Student: The target is phycocyanin from Gemmatimonadota: MDAVTPSAEGRAASRLLAQKTELAHAVTEAMYAERPELLERYGETGRARCLEDLHFTLEHLVPAVDLGDASMFAGYVRWLDALLRARGVPTRDVLRSLELVEREVRARFPDDEADAVAPYVRAGIEVVT

The starting design is a 76-residue minibinder: SSAELAARIYRRMLEITREAEGISISLLEEVLEAFKEMAETIKKLLPEAYEEFLDIIEQLEEIIEERKEEAERAGQ

How does it sit?

Tutor: Structures and outcomes here are all computed, with each mutation's effect inferred from a model of the complex rather than measured. The binder's first helix runs past the target's Asp66, Pro63, His60 and Phe56 toward Trp79 and Leu83. Its second helix meets the target's Ala82, Trp79 and Asp69. Each candidate is compared with the parent, the best design so far.

Student: Take Y10E with I23L. Binder Tyr10 rests on target His60, and Ile23, in a loop, on target Leu83.

Tutor: The pair is predicted to be very harmful, leaving no reliable pose. Trading an aromatic ring for a charge may be responsible, but the mutations aren't separated.

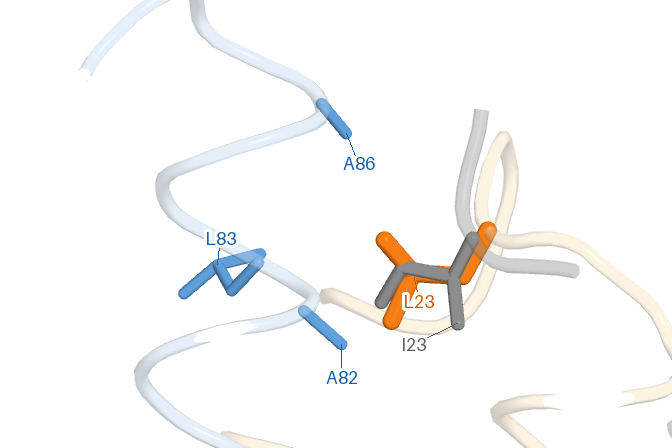
I23L overlaid on the parent's pose near Ala82, Leu83 and Ala86, with the old side chain gray, the new orange and target residues blue. Here and below, any dashes link polar atoms that lie close in one sampled model; the description keeps to bonds found in a majority of the models.

Student: What about R12Q and L45I? Binder Arg12 lies against target Phe56, and Leu45 grazes target Leu67.

Tutor: They are predicted to be harmless, without a gain, so the parent stays. Gln12 keeps the Phe56 contact and Ile45 packs against Leu67. The charge at 12 seems dispensable.

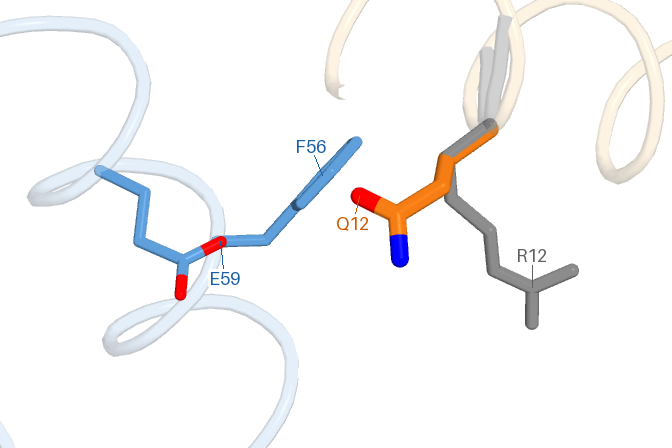
R12Q beside target Phe56 and Glu59.

Student: And T41A? Thr41, on the binder's second helix, hydrogen-bonds to target Asp69.

Tutor: This is computed to be favorable and becomes the parent. Ala41 gives up that bond and touches target Met72. Alanine suits helices better than branched threonine, which may outweigh an exposed hydrogen bond.

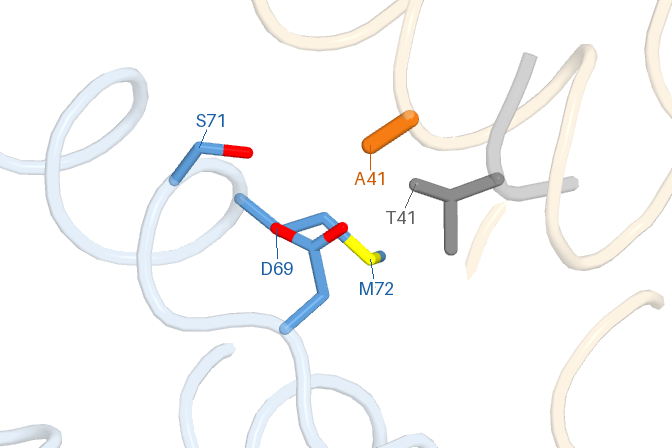
T41A beside target Asp69, Ser71 and Met72.

Student: Next, I16L with F35I. Both binder residues touch target Trp79, and Ile16 also reaches Leu83.

Tutor: The result is computed to be strongly unfavorable. Leu16 keeps only Trp79, and Ile35 has no stable target contact, though binder Met38 gains target Met72. Shape probably matters here as well as hydrophobicity.

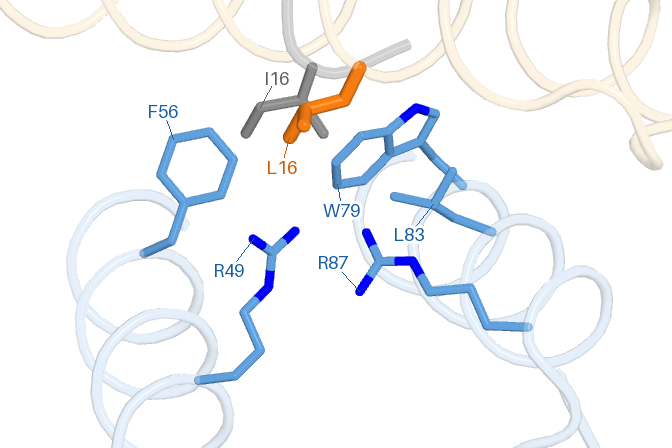
I16L near target Phe56, Trp79 and Leu83.

Student: How about I16G with L46E? Besides Ile16, that replaces binder Leu46, a loop residue against target Leu67.

Tutor: Together they are predicted to be very harmful. Gly16 hardly reaches Trp79 or Leu83, Glu46 loses hold, and binder Phe35 leaves Trp79. New salt bridges to target Glu59 and Arg78 apparently cannot replace the nonpolar packing.

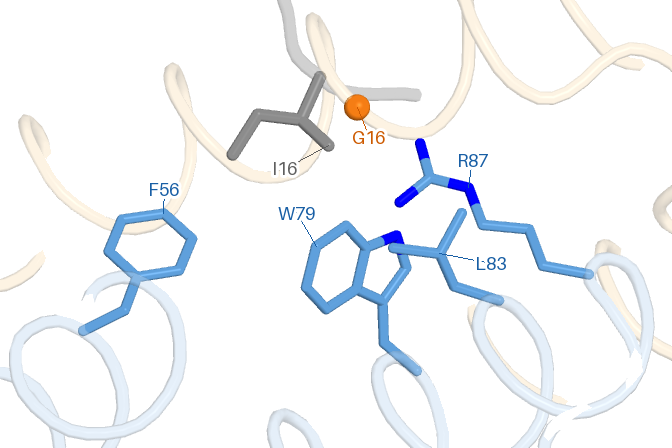
I16G near target Phe56, Trp79 and Leu83.

Student: F35M and A41H? Binder Phe35 packs against target Trp79, and Ala41 against Met72.

Tutor: These are computed to be strongly unfavorable. His41 hydrogen-bonds to target Asp69 and touches Ser71, but Met35 makes no lasting contact. I suspect the missing ring.

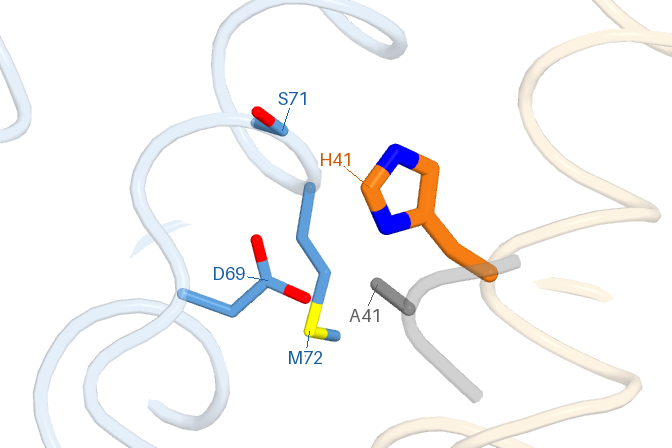
A41H beside target Asp69, Ser71 and Met72.

Student: Consider I16M with M38Q. Binder Ile16 spans target Trp79 and Leu83, while Met38 covers Gly75.

Tutor: That is predicted to be harmful. Gln38 hydrogen-bonds to the backbone of target Ser71 and touches Met72. But Met16 misses Leu83, and binder Phe35 and Leu27 lose Trp79 and Ala86, suggesting looser packing.

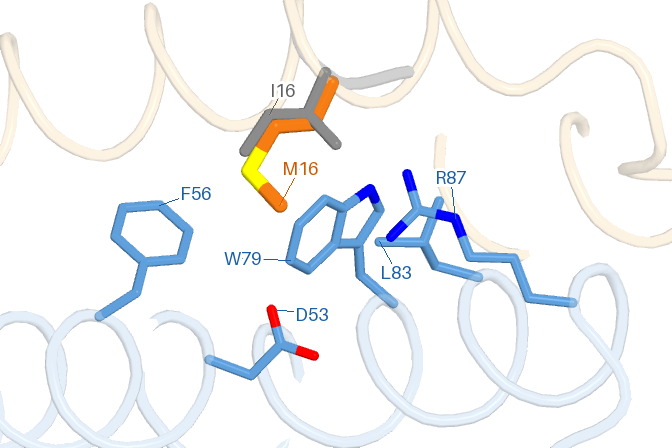
I16M near target Phe56, Trp79 and Leu83.

Student: What of S2R with I9L? Binder Ser2 touches target Pro63 and hydrogen-bonds to Asp66; Ile9 lies across Phe56, Glu59 and His60.

Tutor: The pair is predicted to be very helpful, giving a new parent. Arg2 forms a salt bridge with Asp66 and reaches target Leu67. Leu9 keeps the same partners, while binder Met13 gains His60. Charge pairing, better seating of the helix, or both could explain it.

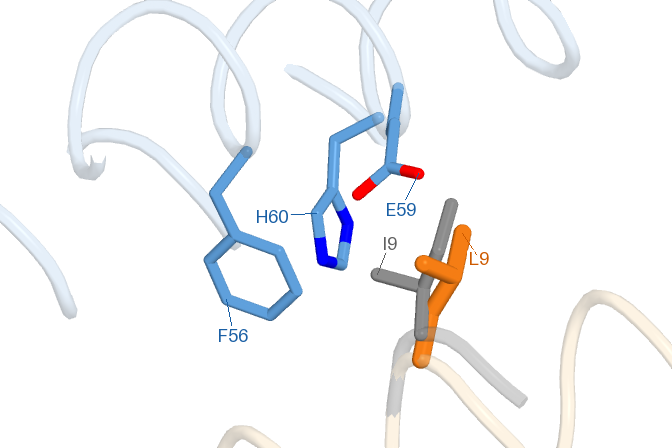
I9L against target Phe56, Glu59 and His60.

Student: Then F35S and E37L? Binder Phe35 meets target Trp79, and Glu37 forms a salt bridge with Arg78.

Tutor: They are computed to be strongly unfavorable. Ser35 loses contact, and Leu37 only brushes target Ser71, Gly75 and Arg78. Two interactions go with little in return, which likely explains it.

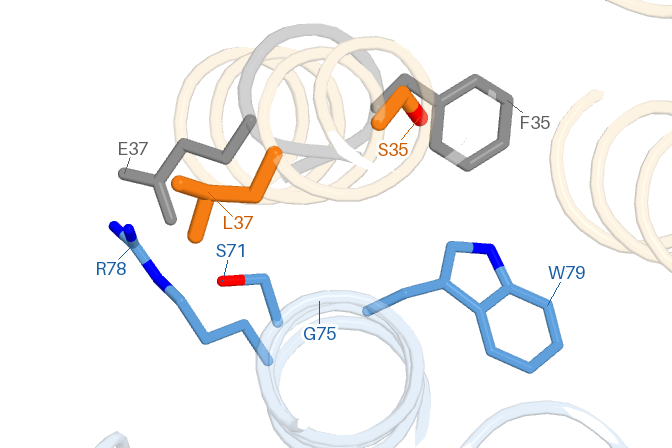
E37L and F35S near target Ser71, Gly75, Arg78 and Trp79.

Student: A34G with A41S? Binder Ala34 sits against target Gly75 and Arg78, and Ala41 against Met72.

Tutor: This combination is predicted to be harmful. Gly34 scarcely touches Arg78, and Ser41 exchanges Met72 for a hydrogen bond to target Asp69. Either could cost packing.

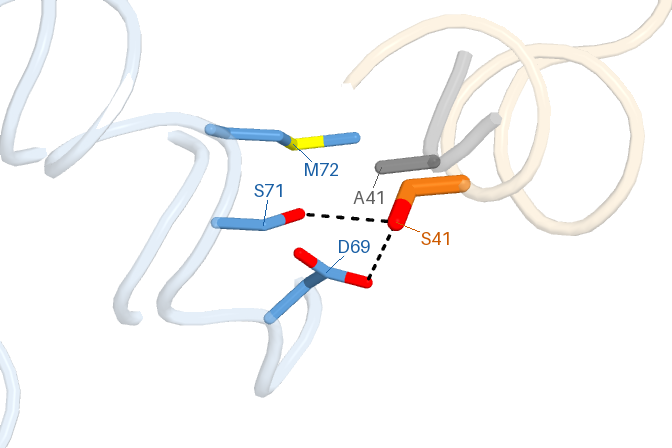
A41S beside target Asp69, Ser71 and Met72.

Student: What about L9F and F35W? Binder Leu9 contacts target Phe56, Glu59 and His60, and Phe35 contacts Trp79.

Tutor: Enlarging both is computed to be strongly unfavorable. Phe9 keeps its partners, and Trp35 touches Trp79 and target Gly75, hydrogen-bonding to the latter's backbone. The contacts don't explain the loss; crowding is one possibility.

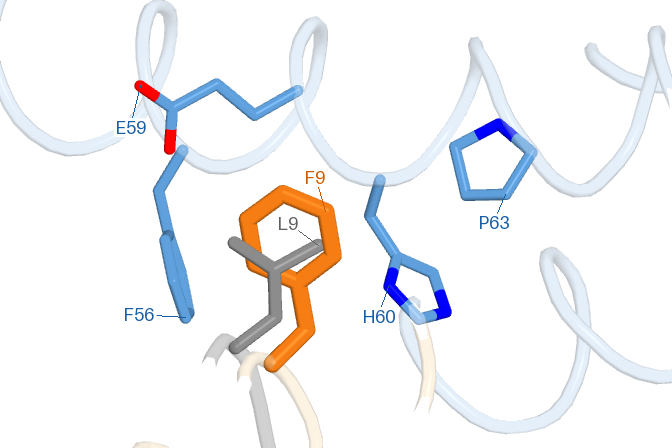
L9F near target Phe56, Glu59, His60 and Pro63.

Student: And A34G alone, removing the binder's methyl beside target Gly75 and Arg78?

Tutor: Even alone, it is computed to be unfavorable. Gly34 barely reaches Arg78, and binder Ile16, Leu27 and Glu37 lose Phe56, Ala86 and Arg78, respectively. The methyl probably fills a gap and steadies the helix. This mutation could account for the earlier loss alongside A41S.

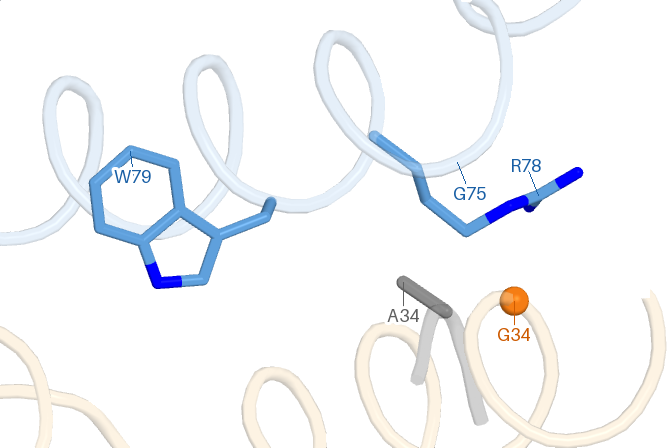
A34G near target Gly75, Arg78 and Trp79.

Student: F35M with A41L? Again, the old binder residues touch target Trp79 and Met72.

Tutor: It is predicted to be very harmful. Leu41 contacts target Asp69, Ser71 and Met72, but Met35 disengages, and binder Met13 and Leu45 lose Tyr76 and Leu67. Two similar outcomes with F35M point toward that mutation without isolating it.

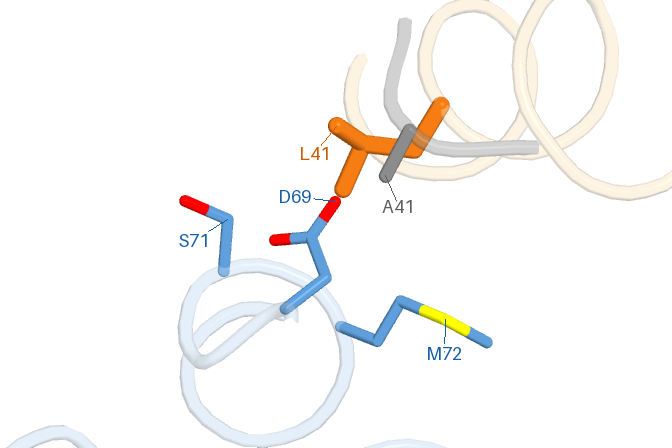
A41L beside target Asp69, Ser71 and Met72.

Student: Take E37I and L45R. Binder Glu37 pairs with target Arg78; Leu45 now touches Leu67, Asp69 and Met72.

Tutor: These are predicted to be helpful, and both pass into the parent. Ile37 packs against target Ser71 and Arg78. Arg45 retains Leu67 and forms a salt bridge with Asp69, plausibly serving a nonpolar and an acidic neighbor at once. The credit can't be divided.

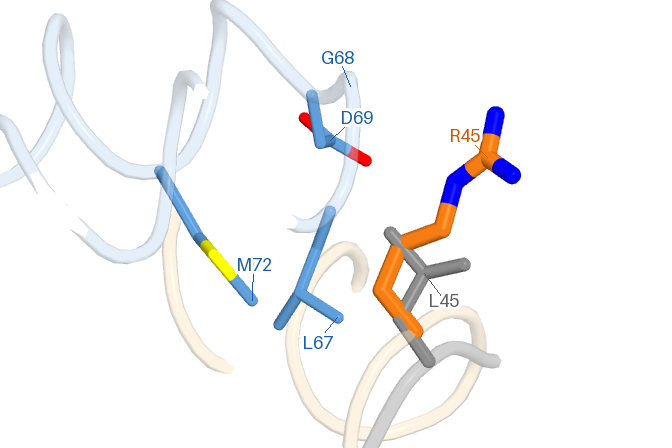
L45R near target Leu67, Gly68, Asp69 and Met72.

Student: How do M13Y and I23F fare? Binder Met13 nestles among target Phe56, His60, Tyr76 and Trp79, and Ile23 now touches Ala86.

Tutor: They are computed to be strongly unfavorable, with no dependable pose. A rigid tyrosine may not fit where flexible methionine does, though Phe23 could also be responsible.

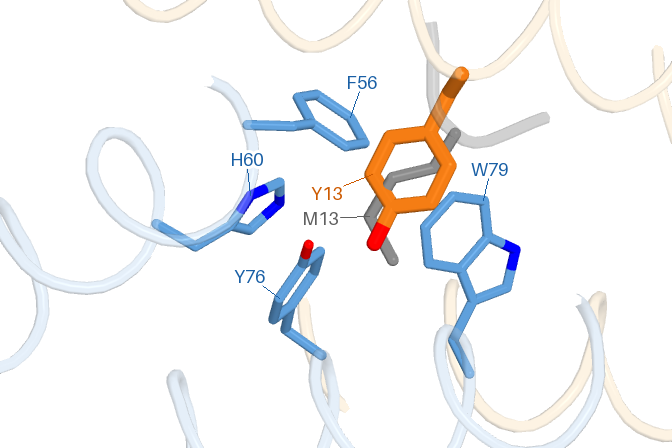
M13Y among target Phe56, His60, Tyr76 and Trp79.

Student: And L27A with A41K? Binder Leu27 covers target Ala82 and Ala86, and Ala41 touches Met72.

Tutor: The pair is predicted to be harmless but no better, so the parent stays. Both new residues merely graze the target. Binder Glu30 loses its bridge to Arg85, and Ala34 and Phe35 leave Trp79, while Arg2 gains packing on target Val62, Pro63 and Asp66, perhaps compensating.

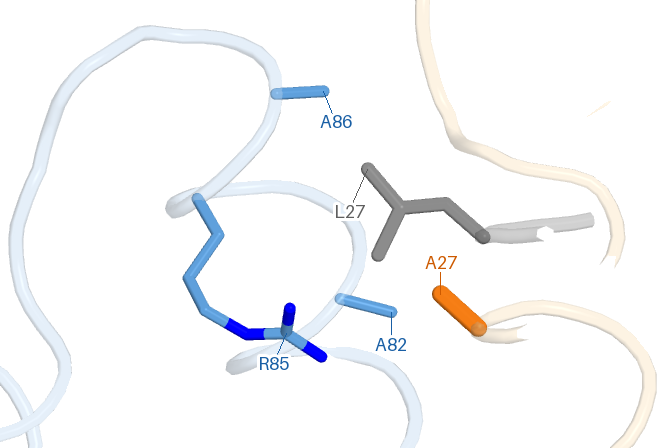
L27A near target Ala82, Arg85 and Ala86.

Student: Which design is best overall?

Tutor: The one carrying S2R, I9L, E37I, T41A and L45R. It is computed to be far more favorable than the start, with a confidently modelled interface: SRAELAARLYRRMLEITREAEGISISLLEEVLEAFKIMAEAIKKRLPEAYEEFLDIIEQLEEIIEERKEEAERAGQ

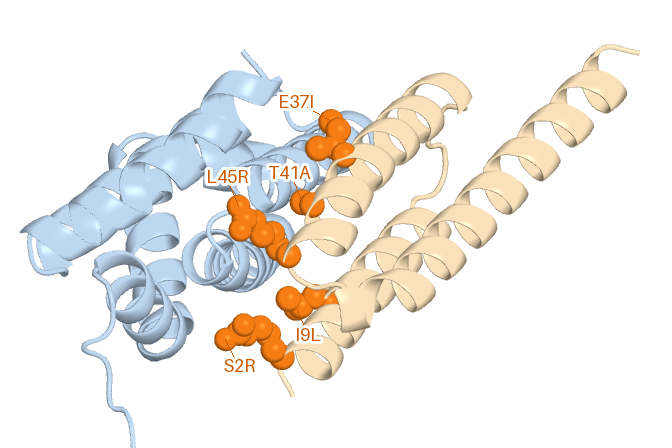
The final complex, with the target pale blue, the binder pale orange and mutated side chains as orange spheres.

Student: So what does this target want?

Tutor: The predictions favor a closely fitted nonpolar core around the target's Phe56, His60, Trp79 and Leu83, supplied by binder Leu9, Tyr10, Met13, Ile16 and Phe35. Small Ala34 belongs beside it, with Ile37 and Met38 further along the helix. At the edge, they favor binder arginines at 2 and 45, facing target Asp66 and Asp69 and sharing Leu67 with binder Leu46. Alanine beats threonine at 41, although lysine is tolerated there alongside L27A.

They argue against glycine at 34 and, less directly because those mutations come in pairs, against replacing Ile16 or Phe35, putting aromatic rings at 9 or 13, or trading core packing for polar contacts.